An antibody Fv against the molybdopterin synthase sulfur carrier subunit

We start with an antibody Fv whose six CDR loops all touch its target, the molybdopterin synthase sulfur carrier subunit from Thermoplasmata. The heavy chain covers the end of one helix and the loop after it, while the light chain rests on a neighbouring helical patch. All structures and binding effects here are computed, not measured, and may be mistaken.

The target: MKVKLRFYSAHREIVGTREMEIEIEEKATIKDVMRKLIERYPGLRELENSTLYSLNHKYAKGDEELKDGDELAIFPPVEGG

The starting design: VH: QVQLLESGAELARPGASVKLSCKASGYNFANYYMQWVRQRPGQGLEWIGAIIPGEGETRYSQKFKGKATLTADTSSSTASMQLSSLASEDSAVYYCARIRLEESYWGQGTSVTVSS VL: DIQMTQSPSSLSASLGGKVTITCKANQDIYNTLAWYQHKPGKGPRLLIYYASKLQSGISSRFSGSGSGRDYSFSISNLEPEDAATYYCLQVFKMPLTFGGGTKLEIK

Predicted complex (target, then binder):
Amino acid sequence: MKVKLRFYSAHREIVGTREMEIEIEEKATIKDVMRKLIERYPGLRELENSTLYSLNHKYAKGDEELKDGDELAIFPPVEGG
Amino acid sequence: QVQLLESGAELARPGASVKLSCKASGYNFANYYMQWVRQRPGQGLEWIGAIIPGEGETRYSQKFKGKATLTADTSSSTASMQLSSLASEDSAVYYCARIRLEESYWGQGTSVTVSS
Amino acid sequence: DIQMTQSPSSLSASLGGKVTITCKANQDIYNTLAWYQHKPGKGPRLLIYYASKLQSGISSRFSGSGSGRDYSFSISNLEPEDAATYYCLQVFKMPLTFGGGTKLEIK
Repeated sequence: MKVKLRFYSAHREIVGTREMEIEIEEKATIKDVMRKLIERYPGLRELENSTLYSLNHKYAKGDEELKDGDELAIFPPVEGG
Repeated sequence: QVQLLESGAELARPGASVKLSCKASGYNFANYYMQWVRQRPGQGLEWIGAIIPGEGETRYSQKFKGKATLTADTSSSTASMQLSSLASEDSAVYYCARIRLEESYWGQGTSVTVSS
Repeated sequence: DIQMTQSPSSLSASLGGKVTITCKANQDIYNTLAWYQHKPGKGPRLLIYYASKLQSGISSRFSGSGSGRDYSFSISNLEPEDAATYYCLQVFKMPLTFGGGTKLEIK
């Protein structure tokens, strides 16, 4: 199934692009996607514990299962406030 | 397919500003960082900064903060770098590039000469 | 910021020989290292990405190895067109940083 990823700030710097589409296994969670991303973009490992997620424009914790056509935003915490 | 075409050579006086341009084709210009690199005569390559054109988000090497200003115009697929308060140390060849882990594309380079 | 220490700064070698260039990072960069060839009047040319992977269309005379902080690049069976300056580049995170470069002359 296909999911659209959007990157912001430090995550975007490491991946090099605003967005990409990925193919993932059935019942994959947000954290499964993040693990797959870290394998390809090792710089994301340094950000893993502070990473925030938005699934289809709603705040997500990372345990959520993904569905075909989902949009996942991946970003760091807001600094200073 | 991917092509980066830089503007022509510049001759400037100390204290002036110049604006270099880089026209991109063959890919989604708004979606990828455009990077700028320079090489001074007899020196190595130096990374200046990057811009994501779709949103205008920029990153700069500490050395070039205040010296370089990066902009992009998505309607013309053109990235630009303004160099301000030019000094002889700013004489160099300047490259635009799309640099990623698995691929890169580079412009041909723009020569900037600062002389009194 | 990640610092890349490239050695040597210059070297001279004979046709048909082999040279090796090294880059050391001041932190682990997880093989996100590229090797570039740069000749005057042209943009830099990507030879090796991800520390050891040969870019499409590049001769297998070029090779890269290493991990962690320590990376090596070699050219075997040197040819006249290999005369150039070579750079490592870490692509782990911004600011991107080049090694100081190695000028290779062919005798």

Antibody residues carry H: or L: for the heavy or light chain, and target residues have no prefix. Numbering is sequential along each chain. Each design builds on the best so far, the baseline.

1. We begin with H:Glu55→Tyr + L:Tyr30→Ser + L:Tyr50→Ser. The glutamate pairs with Arg12 and lies against Arg18, L:Tyr30 rests on Pro42, and L:Tyr50 hydrogen-bonds to the Glu39 backbone. Computed binding goes down sharply. No reliable pose emerges, perhaps because a salt bridge and two aromatic side chains go at once.

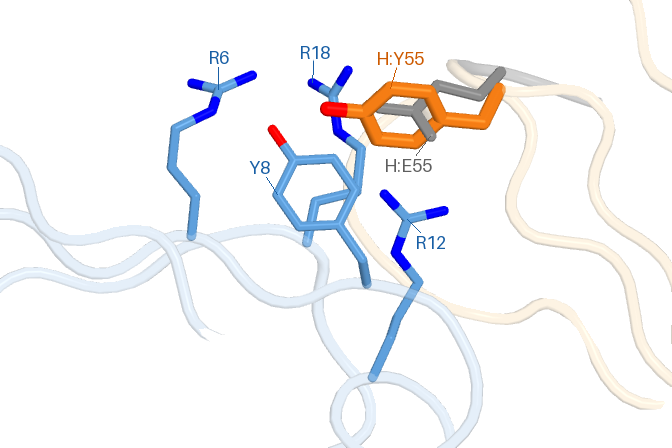
H:Glu55→Tyr overlaid on the baseline pose near Arg12 and Arg18, with the old side chain gray, the new one orange and target residues blue. These views use one predicted model apiece and draw its polar contacts as dashes; a bond that most other predictions lack is treated as absent in the text.

2. Next is H:Tyr32→Ser + L:Phe92→Val + L:Met94→His. The tyrosine touches Thr17, the phenylalanine covers Pro42, Gly43 and Glu46, and the methionine meets Glu13. The predicted loss is large. The antibody's placement becomes uncertain; lost packing is plausible, but we cannot single out one substitution.

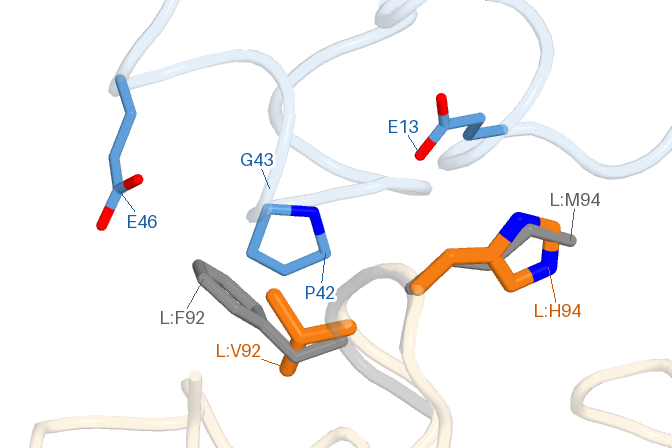
L:Phe92→Val + L:Met94→His on the baseline pose, with Glu13, Pro42, Gly43 and Glu46.

3. H:Tyr32→Leu changes only the CDR-H1 ring that lies on Thr17. Predicted affinity is much lower. There is no dependable pose to inspect, but hydrophobic character alone seems insufficient here.

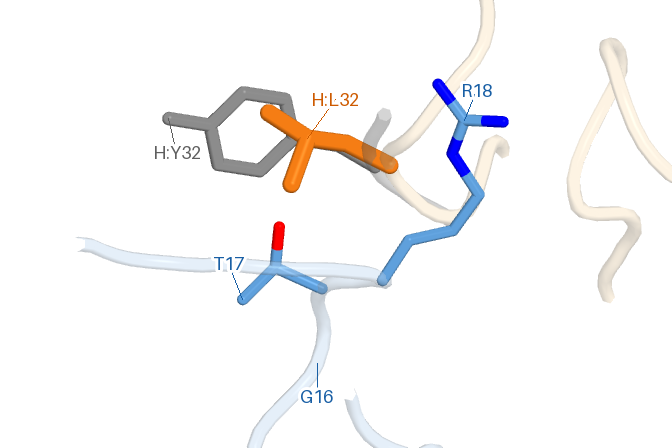
H:Tyr32→Leu on the baseline pose, beside Gly16, Thr17 and Arg18.

4. Now take H:Asn31→Asp + H:Glu57→His + H:Arg100→Thr. The asparagine hydrogen-bonds along Thr17, Arg18 and Glu19, the glutamate pairs with Arg12, and the arginine bonds to the Val15 backbone. The predicted effect is strongly negative. The new contacts are unresolved, though disrupted bonds to the target's backbone could be responsible.

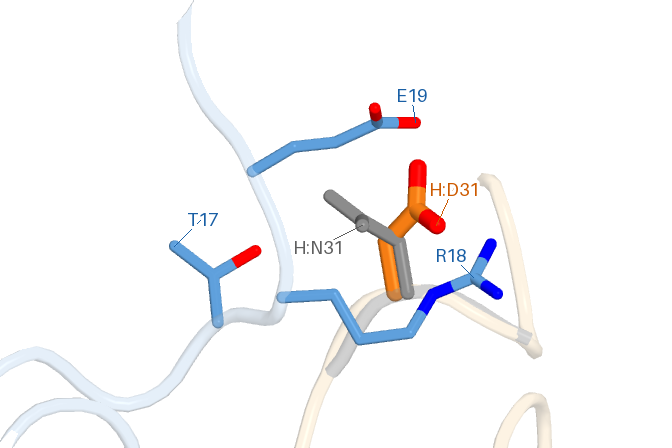
H:Asn31→Asp on the baseline pose, alongside Thr17, Arg18 and Glu19.

5. L:Phe92→Leu replaces the CDR-L3 ring over Pro42, Gly43 and Glu46. Computed binding goes up, and this becomes the baseline. Leucine keeps Pro42 and Gly43 but leaves Glu46, while H:Arg59 stops packing against Glu13. A smaller hydrophobe may fit this helical surface more easily, but the contacts alone don't explain the gain.

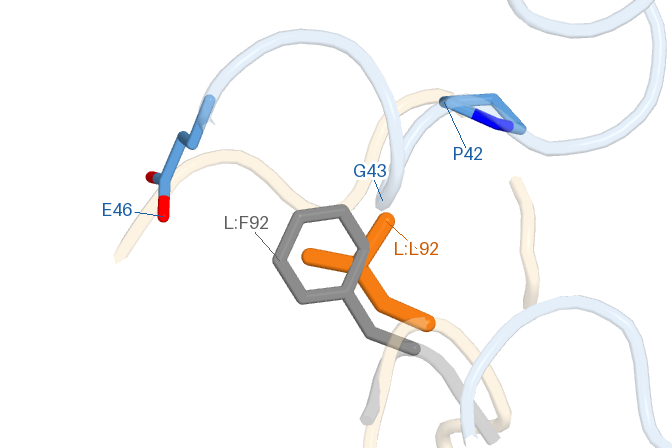
L:Phe92→Leu with Pro42, Gly43 and Glu46.

6. H:Ile52→Val trims one carbon from a CDR-H2 side chain lying against Arg12 and Arg18. The result is a large predicted loss. No trustworthy pose remains; valine may be too short to support the two arginines.

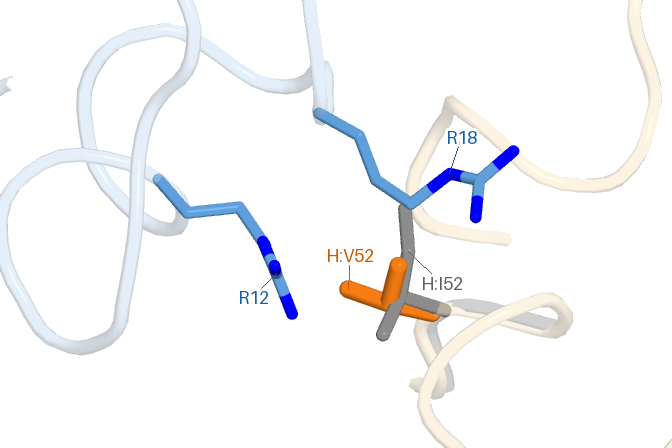
H:Ile52→Val on the baseline pose, near Arg12 and Arg18.

7. H:Tyr32→Ile puts a beta-branched side chain where the ring meets Thr17. Computed binding falls steeply, leaving the pose in doubt. Together with design 3, this suggests the position needs tyrosine's flat ring, its hydroxyl, or both.

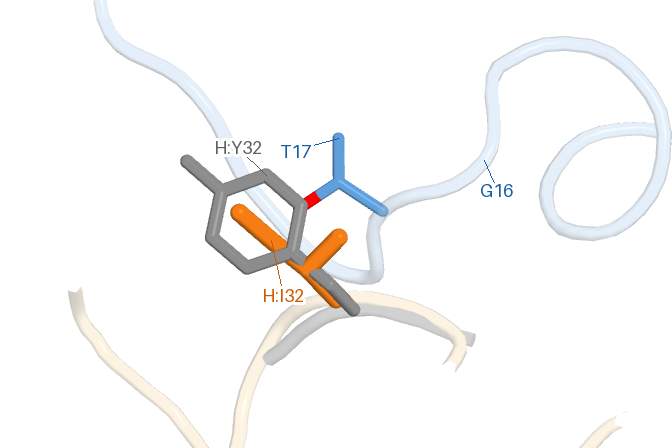
H:Tyr32→Ile beside Gly16 and Thr17.

8. H:Asn31→Gly removes the amide that bonds to Thr17 and the Glu19 backbone. Predicted affinity is far lower, with no settled placement. Glycine could still make main-chain bonds, so the likely cost is the missing amide or a floppier loop.

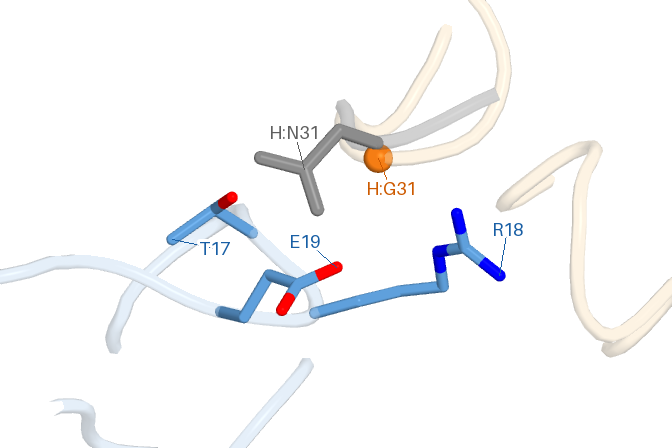
H:Asn31→Gly on the baseline pose, with Thr17, Arg18 and Glu19.

9. Consider H:Asn31→Tyr + H:Gly54→Gln + H:Arg59→Tyr. The asparagine holds the stretch from Thr17 to Glu19, the glycine just grazes Arg18, and the arginine pairs with Glu13. We get a heavy predicted loss. The pose is unreliable; crowding, lost hydrogen bonds and the missing charge are all candidates.

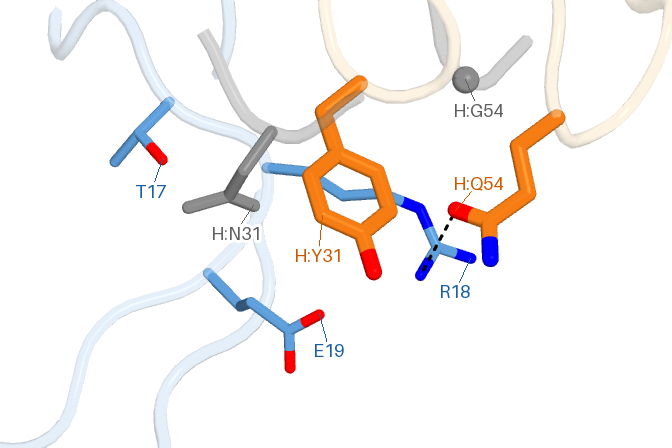
H:Asn31→Tyr + H:Gly54→Gln near Thr17, Arg18 and Glu19.

10. Then comes H:Ala30→Glu + H:Tyr33→Phe + L:Met94→Arg. The alanine's backbone bonds to Arg18, the tyrosine lies across Arg12, Glu13 and Gly16, and the methionine touches Glu13. Computed binding goes far down. Without a credible pose, we cannot separate the two added charges from the deleted hydroxyl.

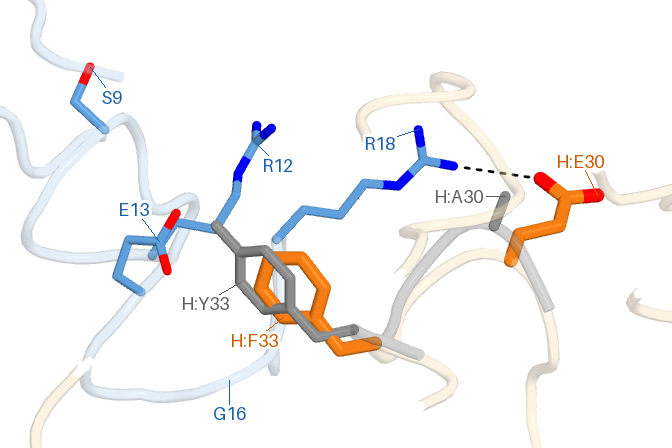
H:Ala30→Glu + H:Tyr33→Phe with Arg12, Glu13, Gly16 and Arg18.

11. H:Glu57→His, on its own, exchanges a CDR-H2 acid that forms a salt bridge with Arg12. The predicted effect is positive, and we carry it forward. Histidine hydrogen-bonds to Arg12, and H:Tyr33 gains a bond to the same arginine, an arrangement that may suit it better. The loss in design 4 therefore probably comes from the other substitutions.

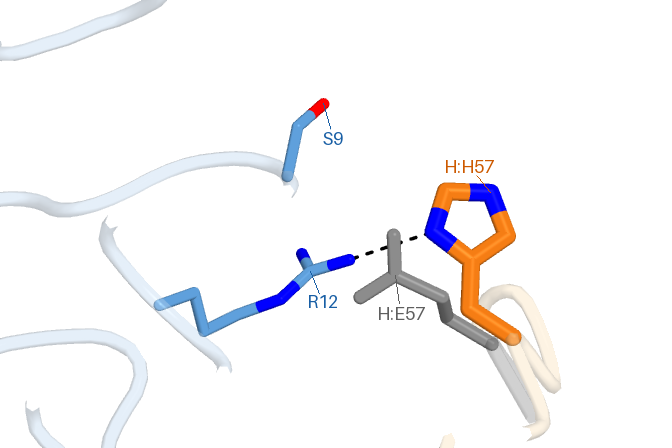
H:Glu57→His beside Ser9 and Arg12.

12. We turn to H:Ile52→Phe + H:Glu55→Asp + H:Leu101→Pro. The isoleucine lies against Arg12 and Arg18, the glutamate pairs with Arg18 in this baseline, and the leucine touches Tyr41. Predicted affinity is higher, so all three join the baseline. Phenylalanine contacts both arginines, aspartate pairs with Arg12, and proline keeps Tyr41. Elsewhere, H:Arg59 packs against Glu13 again and H:Arg100 against Gly16. H:Asn31 trades bonds to Thr17 and the Glu19 backbone for one to Arg18, and H:His57 loses its bond to Arg12. An aromatic face suits arginines and proline may stiffen CDR-H3, but the gain belongs to the combination.

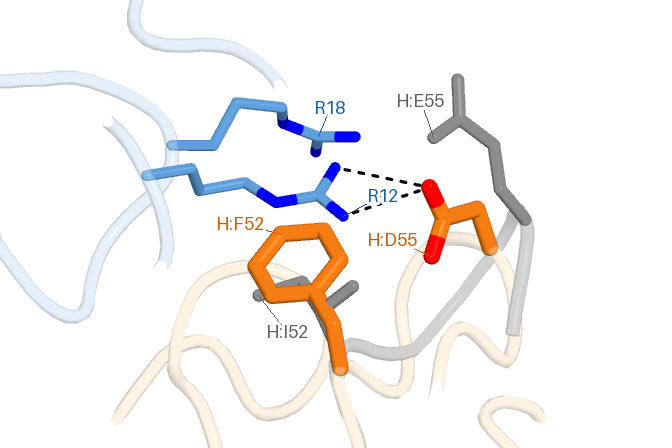
H:Ile52→Phe + H:Glu55→Asp with Arg12 and Arg18.

13. H:Tyr33→Arg replaces the ring that spans Arg12, Glu13 and Gly16 and hydrogen-bonds to Arg12. This is a predicted loss. Arginine keeps the Gly16 contacts and bonds to the Glu13 backbone, but no longer touches Arg12, whose like charge may repel it. New contacts from H:Phe52 to Gly16 and Thr17, and from L:Tyr30 to Arg45, apparently don't compensate.

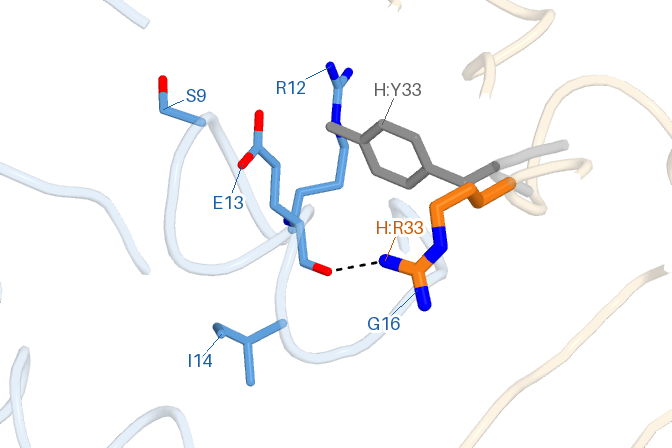
H:Tyr33→Arg among Arg12, Glu13 and Gly16.

14. H:Arg59→Lys swaps the base that lies against Glu13 and pairs with it. Computed binding is essentially unchanged, and the baseline keeps arginine. Lysine preserves the salt bridge without the packing, suggesting that charge matters most here.

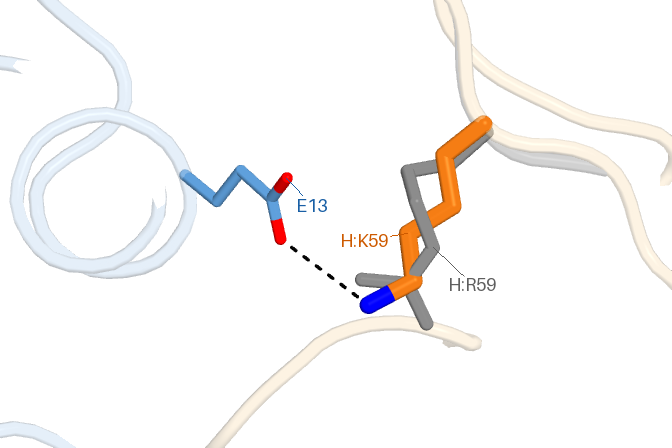
H:Arg59→Lys next to Glu13.

15. Now consider H:Arg100→Ile + H:Glu102→Asp + L:Tyr50→Gln. The arginine bonds to Tyr41 and the Val15 backbone and covers Gly16 and Thr17, though it sits near the like-charged Arg40. The glutamate engages Arg40 and Tyr41, and the tyrosine rests on Arg40 and bonds to its backbone. Predicted affinity is much lower. Isoleucine touches only Gly16, aspartate keeps only the Arg40 salt bridge, and glutamine scarcely reaches Arg40. The lost hydrogen bonds and packing probably outweigh any relief from repulsion.

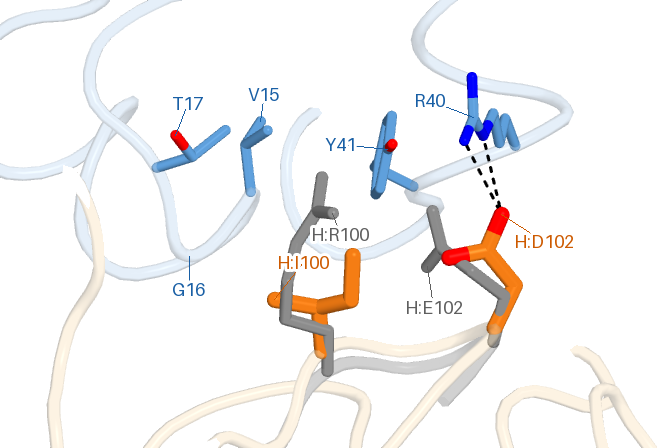
H:Arg100→Ile + H:Glu102→Asp with Val15, Gly16, Thr17, Arg40 and Tyr41.

The best overall is design 12, carrying H:Ile52→Phe + H:Glu55→Asp + H:Glu57→His + H:Leu101→Pro + L:Phe92→Leu. Its predicted affinity is far higher than the starting design's, and its interface is modelled with confidence.

Its sequence: VH: QVQLLESGAELARPGASVKLSCKASGYNFANYYMQWVRQRPGQGLEWIGAIFPGDGHTRYSQKFKGKATLTADTSSSTASMQLSSLASEDSAVYYCARIRPEESYWGQGTSVTVSS VL: DIQMTQSPSSLSASLGGKVTITCKANQDIYNTLAWYQHKPGKGPRLLIYYASKLQSGISSRFSGSGSGRDYSFSISNLEPEDAATYYCLQVLKMPLTFGGGTKLEIK

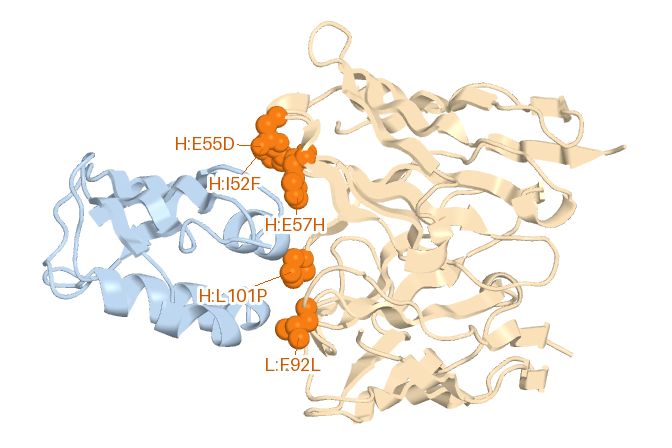
The final complex, with the target pale blue, the antibody pale orange and side chains changed from the start as orange spheres.

So what does this target want? Along Gly16 to Glu19, the predictions favor an intact CDR-H1: the hydrogen-bonding amide of H:Asn31, H:Tyr32 on Thr17, and H:Tyr33 reaching to Arg12. Around Arg12 and Arg18 they favor an aromatic at H:52 and a short acid at H:55, tested only together with proline at H:101, and histidine over a second acid at H:57. Opposite Glu13, either arginine or lysine serves at H:59.

On the neighbouring patch, they favor leucine over phenylalanine at L:92, against Pro42 and Gly43. They also favor keeping H:Arg100, H:Glu102 and L:Tyr50 as a group, with the reach to hydrogen-bond around Arg40 and Tyr41. The changes they argue against most directly are glycine at H:31, aliphatic side chains at H:32, arginine at H:33 and a smaller side chain at H:52.